# Designing a minibinder for an Hpt protein

The target is an Hpt protein from Alphaproteobacteria, possibly a single domain of it.

Target sequence: MIQDQTEAPKVDVAHLRRMAMDDDALMAEVLAIFRNQGEQWQKLLDPEVTTPDWLVAAHTIKGSSVSIGAWELAQICGAAENAAQTRMLSRDEKYIYREEIMQAFDQALQEVAKIEHQLAIKSLKS

Starting binder sequence: MSEDEKILEEVRERAKGDDPVSDFFAASLMVLEAIREKDGEGERYQEFKKAVVRVGKHFLENE

This is the structural model for those sequences.
Amino acid sequence: MIQDQTEAPKVDVAHLRRMAMDDDALMAEVLAIFRNQGEQWQKLLDPEVTTPDWLVAAHTIKGSSVSIGAWELAQICGAAENAAQTRMLSRDEKYIYREEIMQAFDQALQEVAKIEHQLAIKSLKS
Amino acid sequence: MSEDEKILEEVRERAKGDDPVSDFFAASLMVLEAIREKDGEGERYQEFKKAVVRVGKHFLENE
């Protein structure tokens, strides 16, 4: 817990809990869907598609990240979205932004796993 | 229309809001369509659709 006071978690569990109506089972199901969404993000952020299509993907990942309280991931997606809105991105630029997003997503997934574990422990307590 | 397709229609309507639940479902539906466009309606599509339907039903029943 001391580490948590000096470093913000990658997922705001209070936000997620409010989104899920304080229902632990629903929180777990939402996190499972978010994990499965992420298995597609790399494919959706395809550097070979047009910038407008790539922008749609970046915007969608941002919205999903906001929905569960993954604020840092959402911020990184927002930077990519803003870049794609203001100019046509090269393939290399799309590649670089995708790597930053996927790195942030991996960090968010580590926090998701911790939350899933805490939910599982909580369900064992009557 | 199957029960799953009926729930998906309700999820599509729910996704039109401007709240975190709407954003979550909008992203889920985009991913579902992306899977269908790239790989068709095979096993991966059906598995993800069922997960979205299950979560969607839970929200619709408890909101």

All structures and binding outcomes here are predicted from computer models, not measured.

## Trial 1: V21->L/S28->F

What do two larger hydrophobic side chains do in the binder's second helix? V21 rests against target M19, and S28 hydrogen-bonds to target Q37. The pair is predicted to be very harmful, and no reliable complex emerges. Crowding or loss of the hydrogen bond could be responsible.

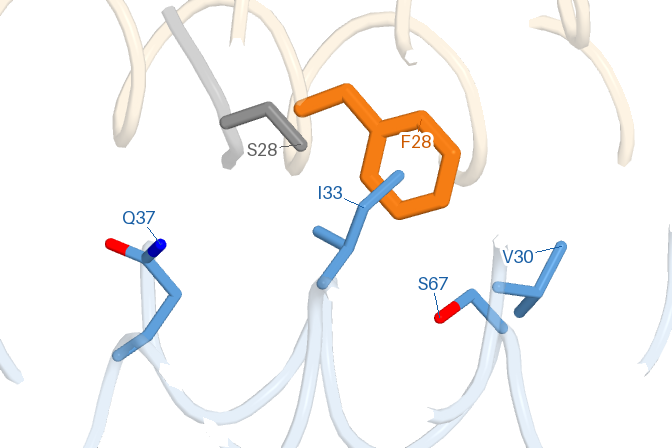
S28->F near target I33 and Q37, with the old side chain in gray, the new one in orange and target residues in blue. Dashes in these pictures mark polar contacts in a single prediction; a bond that most other predictions lack is treated as absent in the text.

## Trial 2: D23->W/A27->R/F48->L

How does the binder respond to two larger side chains and one smaller? D23 grazes target G63 and S67, A27 sits against S64, and F48, in the third helix, covers I33, N36 and Q37. This variant is expected to be a much weaker binder. Its placement is uncertain, though arginine may be too big for alanine's space.

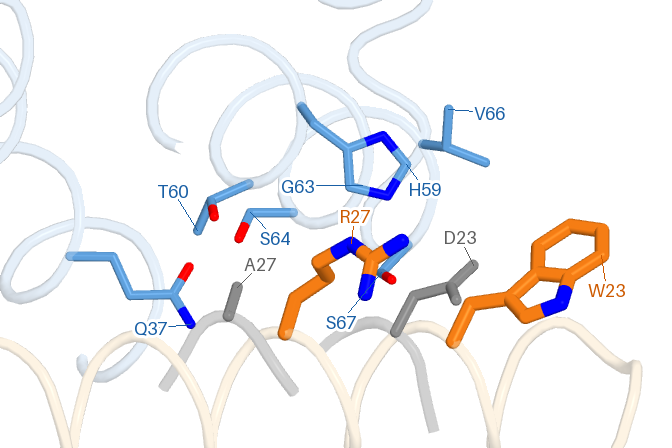
A27->R and D23->W near target T60, G63, S64 and S67.

## Trial 3: S28->D

What follows when serine's hydroxyl gives way to a carboxylate? S28 hydrogen-bonds to target Q37. The mutation is predicted to be helpful and joins the working design. D28 keeps the same partner, and its charged group may be a better acceptor for the glutamine's amide hydrogens.

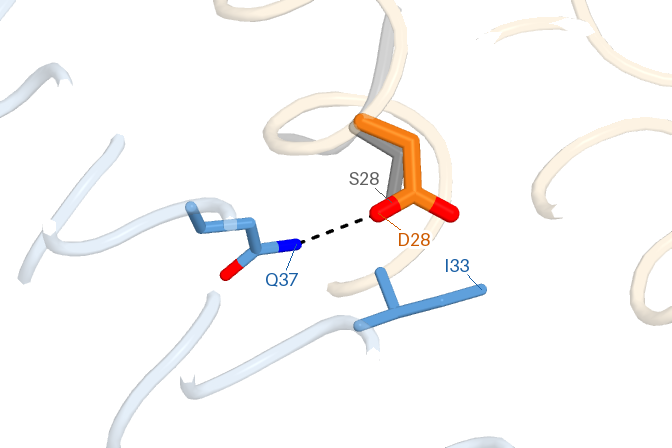
S28->D beside target I33 and Q37.

## Trial 4: E10->R/H58->K

What is the effect of added positive charge? E10, in the first helix, has no lasting target contact, while H58, in the third, hydrogen-bonds to target D23 and touches L26. The variant is predicted to bind more tightly, so both mutations are kept. K58 stays on L26 and trades the hydrogen bond for a salt bridge with E29, and binder V55 also reaches L26. That bridge is a plausible cause, though R10 could contribute without touching the target.

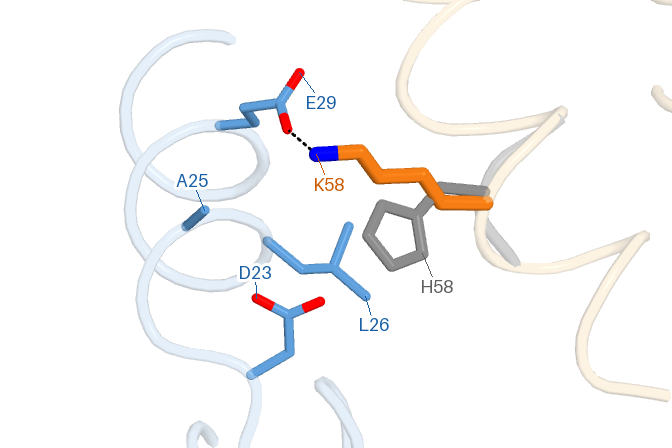
H58->K near target D23, L26 and E29.

## Trial 5: D23->F/M30->V/F59->I

What happens when bulk is redistributed along the interface? In the working design, binder D23 meets target G63; M30 lies across L44, V56, A57 and T60; and F59 touches M19, M21, L26 and V30. A stronger binder is expected, and all three mutations carry forward.

F23 now covers target G63 and V66, while binder V30 retains only T60 and I59 only L26. Binder P20, V21 and F24 gain contact with H15, M19 and S67 respectively, although F24 leaves I68. The ring at 23 may suit the nonpolar patch better than a charge, but no mutation can be credited alone.

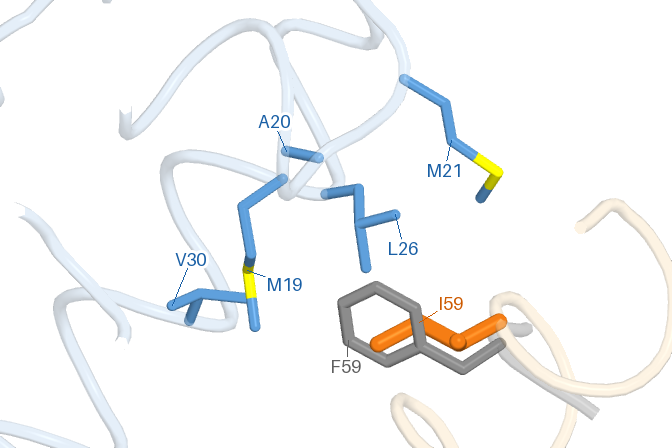
F59->I near target M19, M21, L26 and V30.

## Trial 6: A27->P

How does proline behave within the second helix? A27 sits against target S64. This mutation alone is predicted to be very harmful. P27 touches S64 and G63, and K58 gains a salt bridge to target D23, but P20, V21 and F23 lose H15, M19 and G63 respectively. Proline cannot donate a backbone hydrogen bond and probably distorts the helix.

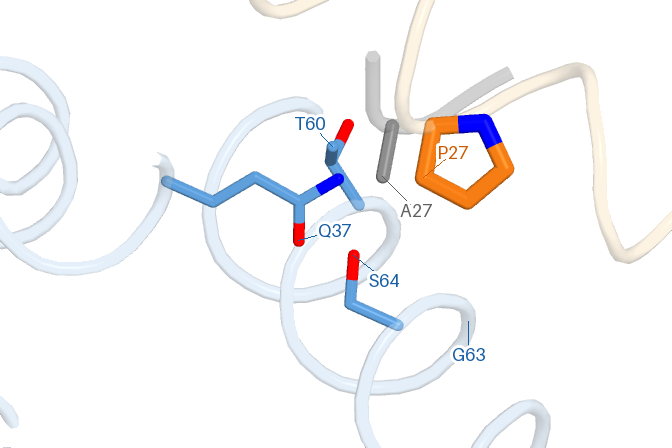
A27->P near target G63 and S64.

## Trial 7: A27->T/V55->A

What comes of enlarging one side chain and trimming another? A27 faces target S64, and V55 contacts L26, E29 and I33. The variant is predicted to bind much more weakly, with no dependable arrangement of the chains. Threonine may crowd position 27, while alanine may leave a gap at 55.

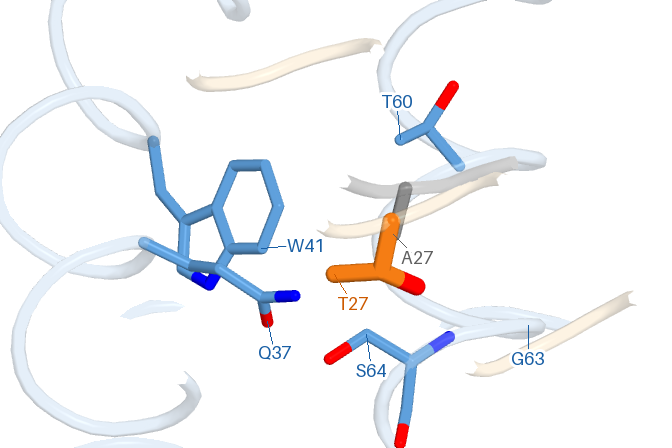
A27->T, overlaid on the earlier design's pose, near target T60 and S64.

## Trial 8: A27->S/V31->L

How do two modest increases in size fare? A27 touches target S64, and V31, a helical turn away, nestles against Q37, Q40 and W41. A much weaker binder is expected. The model cannot place it with confidence, and either side chain may overfill a snug site.

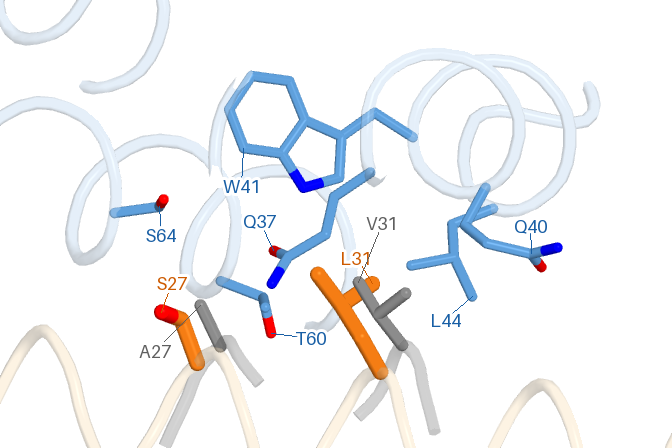
V31->L and A27->S near target Q37, Q40, W41 and S64.

## Trial 9: D28->L/F48->N

What if polar and hydrophobic character trade places? D28 hydrogen-bonds to target Q37, and F48 covers I33, N36 and Q37. The exchange is predicted to be very harmful. L28 touches I33 but cannot form the hydrogen bond, and N48 has no stable partner. V21, A51 and V55 also lose contacts, and R44 approaches the like-charged target K43. Losing both holds on Q37 probably loosens the interface.

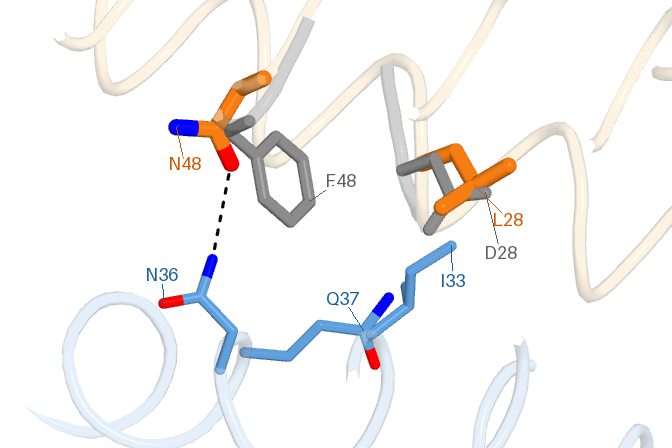
F48->N and D28->L near target I33, N36 and Q37.

## Trial 10: K38->I/E63->D

What do mutations at the interface's edges do? K38 only brushes target K43, and E63, at the binder's tail, brushes M21. The variant is predicted to bind far more weakly. I38 grazes Q40 and K43, D63 loses contact, and V21 leaves M19. These small changes do not explain so large an effect.

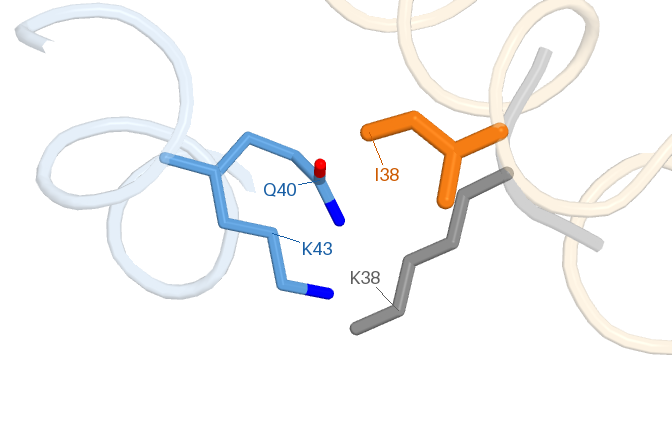
K38->I near target Q40 and K43.

## Trial 11: V21->A/A27->L

What results from moving bulk along the second helix? V21 contacts target M19, and A27 contacts S64. This is expected to be a much weaker binder. L27 reaches Q37, T60 and I61, but the binder shifts: A21 only skims S67, and P20, F23 and F24 lose H15, V66 and S67 respectively. Leucine may wedge the helix out of place, with the shorter A21 adding to the loss.

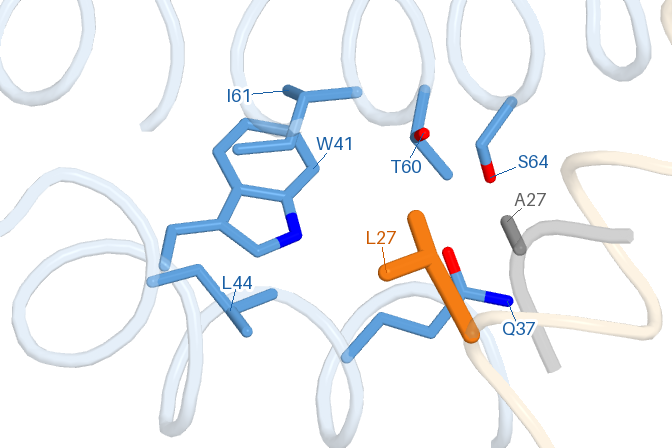
A27->L near target Q37, T60, I61 and S64.

## Trial 12: R44->K/R54->K

How does lysine compare with arginine in the third helix? R44 forms a salt bridge with target E39, and R54 with E29. The pair is predicted to be harmless but no improvement, so the working design is unchanged. Both bridges persist, and K54 also lies against E29, suggesting that charge matters more here than its carrier.

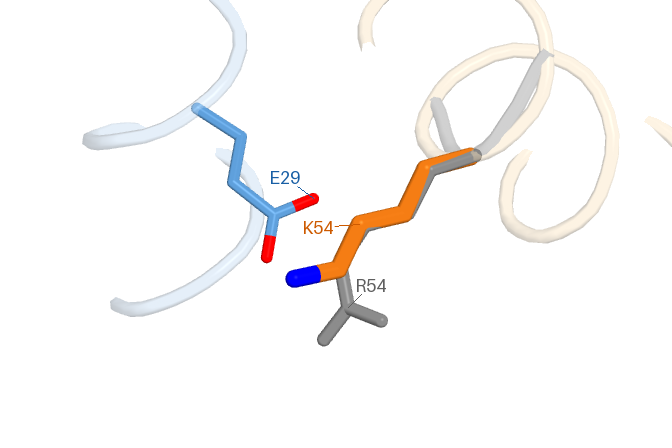
R54->K beside target E29.

## Trial 13: P20->F/F24->Q/K38->L

What happens when an aromatic ring is added at 20 and removed at 24? P20 touches target H15 and S67, F24 spans M19, V30, I33 and S67, and K38 grazes K43. The set is predicted to be very harmful and yields no trustworthy complex. Polar glutamine seems a poor match for F24's largely hydrophobic site, though the other mutations may contribute.

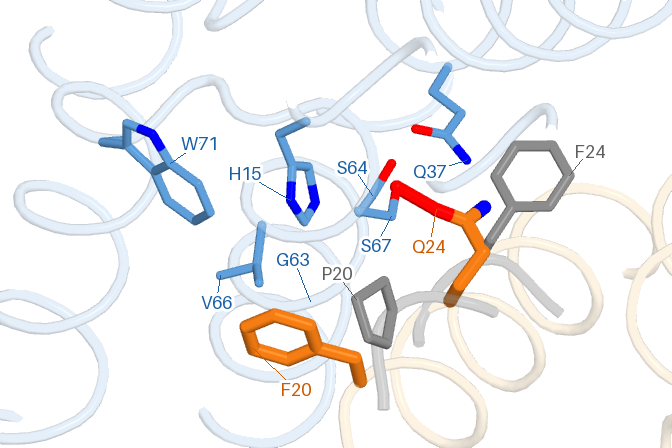
F24->Q and P20->F near target H15, Q37, S64 and S67.

## Trial 14: F24->L/I35->S/N62->E

How does a leucine at 24 fare alongside two polar substitutions? F24 spans target M19, V30, I33 and S67, I35 leans on Q40, and N62 meets M21. The variant is predicted to bind much more weakly, and its position is unresolved. Smaller side chains at 24 and 35 may leave too little surface against the target.

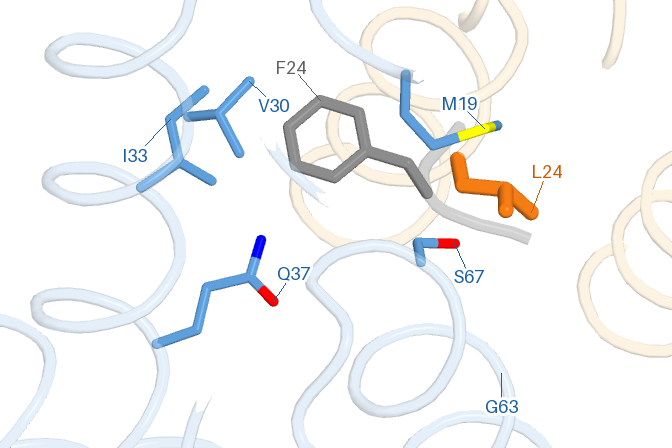
F24->L near target M19, V30, I33 and S67.

## Trial 15: R54->Y/I59->L/E63->D

What does remodelling the binder's far end do? R54 pairs with target E29, I59 touches L26, and E63 brushes M21. A weaker binder is expected. L59 keeps L26, V55 gains target V30, and D63 loses contact. Y54 rests on E29 without a charge, and K58's bridge to E29 disappears too. Losing both salt bridges is the likeliest cause.

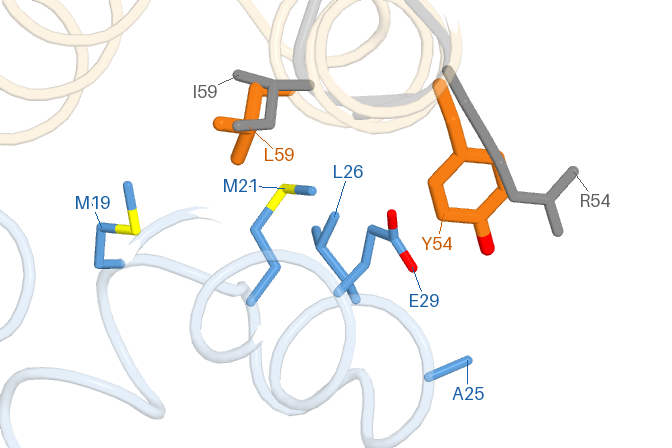
I59->L and R54->Y near target L26 and E29.

## Trial 16: F24->I/A34->S/I35->L

What comes of two hydrophobic swaps and an added hydroxyl? F24 spans target M19, V30, I33 and S67, A34 touches L44, and I35 touches Q40. Together they are predicted to be very harmful, leaving no credible bound structure. Isoleucine may lack the ring's reach, and serine may suit L44 poorly.

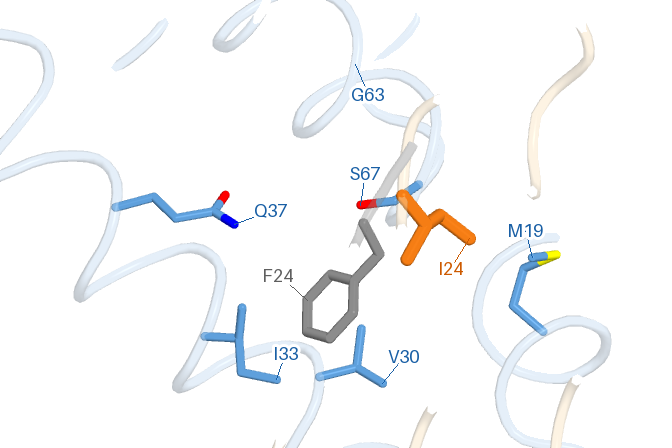
F24->I near target M19, V30, I33 and S67.

## Trial 17: V52->W/K58->R

How do larger side chains fare in the third helix? V52 grazes target I33, while K58 touches L26 and pairs with E29. The variant is predicted to bind more weakly. W52 gains nothing beyond the same light contact, and P20 picks up M19. R58 keeps L26 but switches its salt bridge to target D23. E29 may be the better partner, though tryptophan's part cannot be separated out.

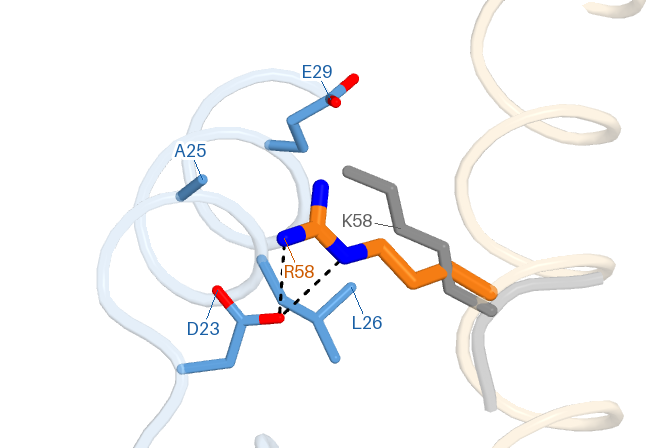
K58->R near target D23, L26 and E29.

## Trial 18: F24->S/I59->E

What if two hydrophobic positions turn polar? F24 spans target M19, V30, I33 and S67, and I59 rests on L26. The result is expected to be a far weaker binder, with no convincing docked structure. Serine probably leaves a cavity, and glutamate would bring charge beside a leucine.

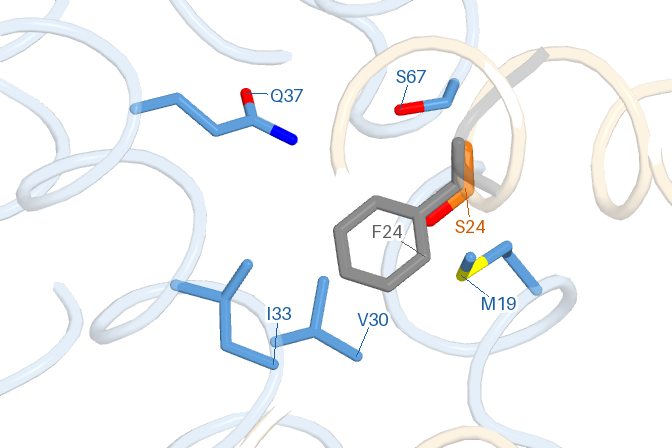
F24->S, overlaid on the earlier design's pose, near target M19, V30 and I33.

## Trial 19: A27->Y/I35->T/K38->E

How do a new ring, a hydroxyl and a reversed charge combine? A27 meets target S64, I35 meets Q40, and K38 grazes K43. The combination is predicted to be very harmful, and the model settles on no firm arrangement. Tyrosine may not fit at 27, although the other mutations could share the blame.

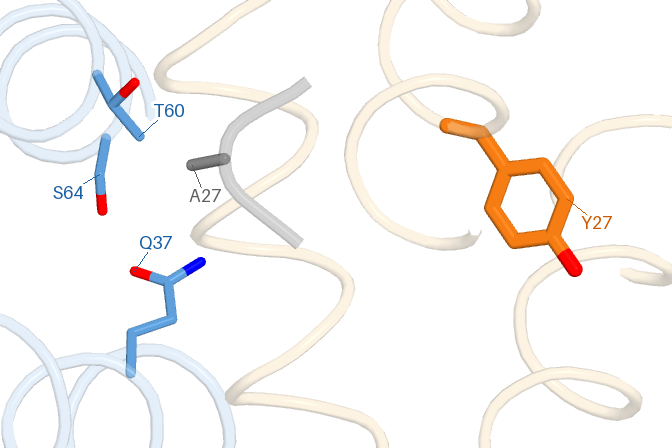
A27->Y, overlaid on the earlier design's pose, near target Q37, T60 and S64.

## The final design

The best design is the one from trial 5, carrying E10->R/D23->F/S28->D/M30->V/H58->K/F59->I. It is predicted to bind much more tightly than the starting design, with a confidently modelled interface.

Final sequence: MSEDEKILERVRERAKGDDPVSFFFAADLVVLEAIREKDGEGERYQEFKKAVVRVGKKILENE

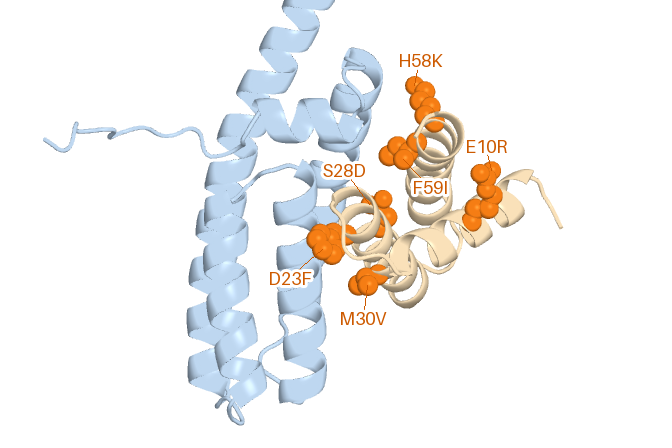
The final complex, with the target in pale blue, the binder in pale orange and side chains that differ from the start as orange spheres.

## What this target wants from a binder

The predictions favor a close-fitting second helix, with phenylalanine at 24 against target M19, V30 and I33, and alanine at 27 against S64. Every variant replacing either fares far worse, although only proline at 27 is tested alone. Aspartate at 28, hydrogen-bonded to target Q37, is the one gain traced to a single mutation. Around these, the favored design has hydrophobic side chains: F23 on target G63 and V66, V21 on M19, and V31 on Q37, Q40 and W41.

In the third helix, the predictions favor hydrophobic F48, V55 and I59 along the target's I33 and L26, flanked by positive charges. Arginine or lysine serves at 44 and 54, facing target E39 and E29, while lysine appears preferable at 58.

On this largely combined evidence, avoid proline or added bulk at 27, smaller or polar residues at 24 and 48, and mutations that give up the hydrogen bond to Q37 or the salt bridges to E29.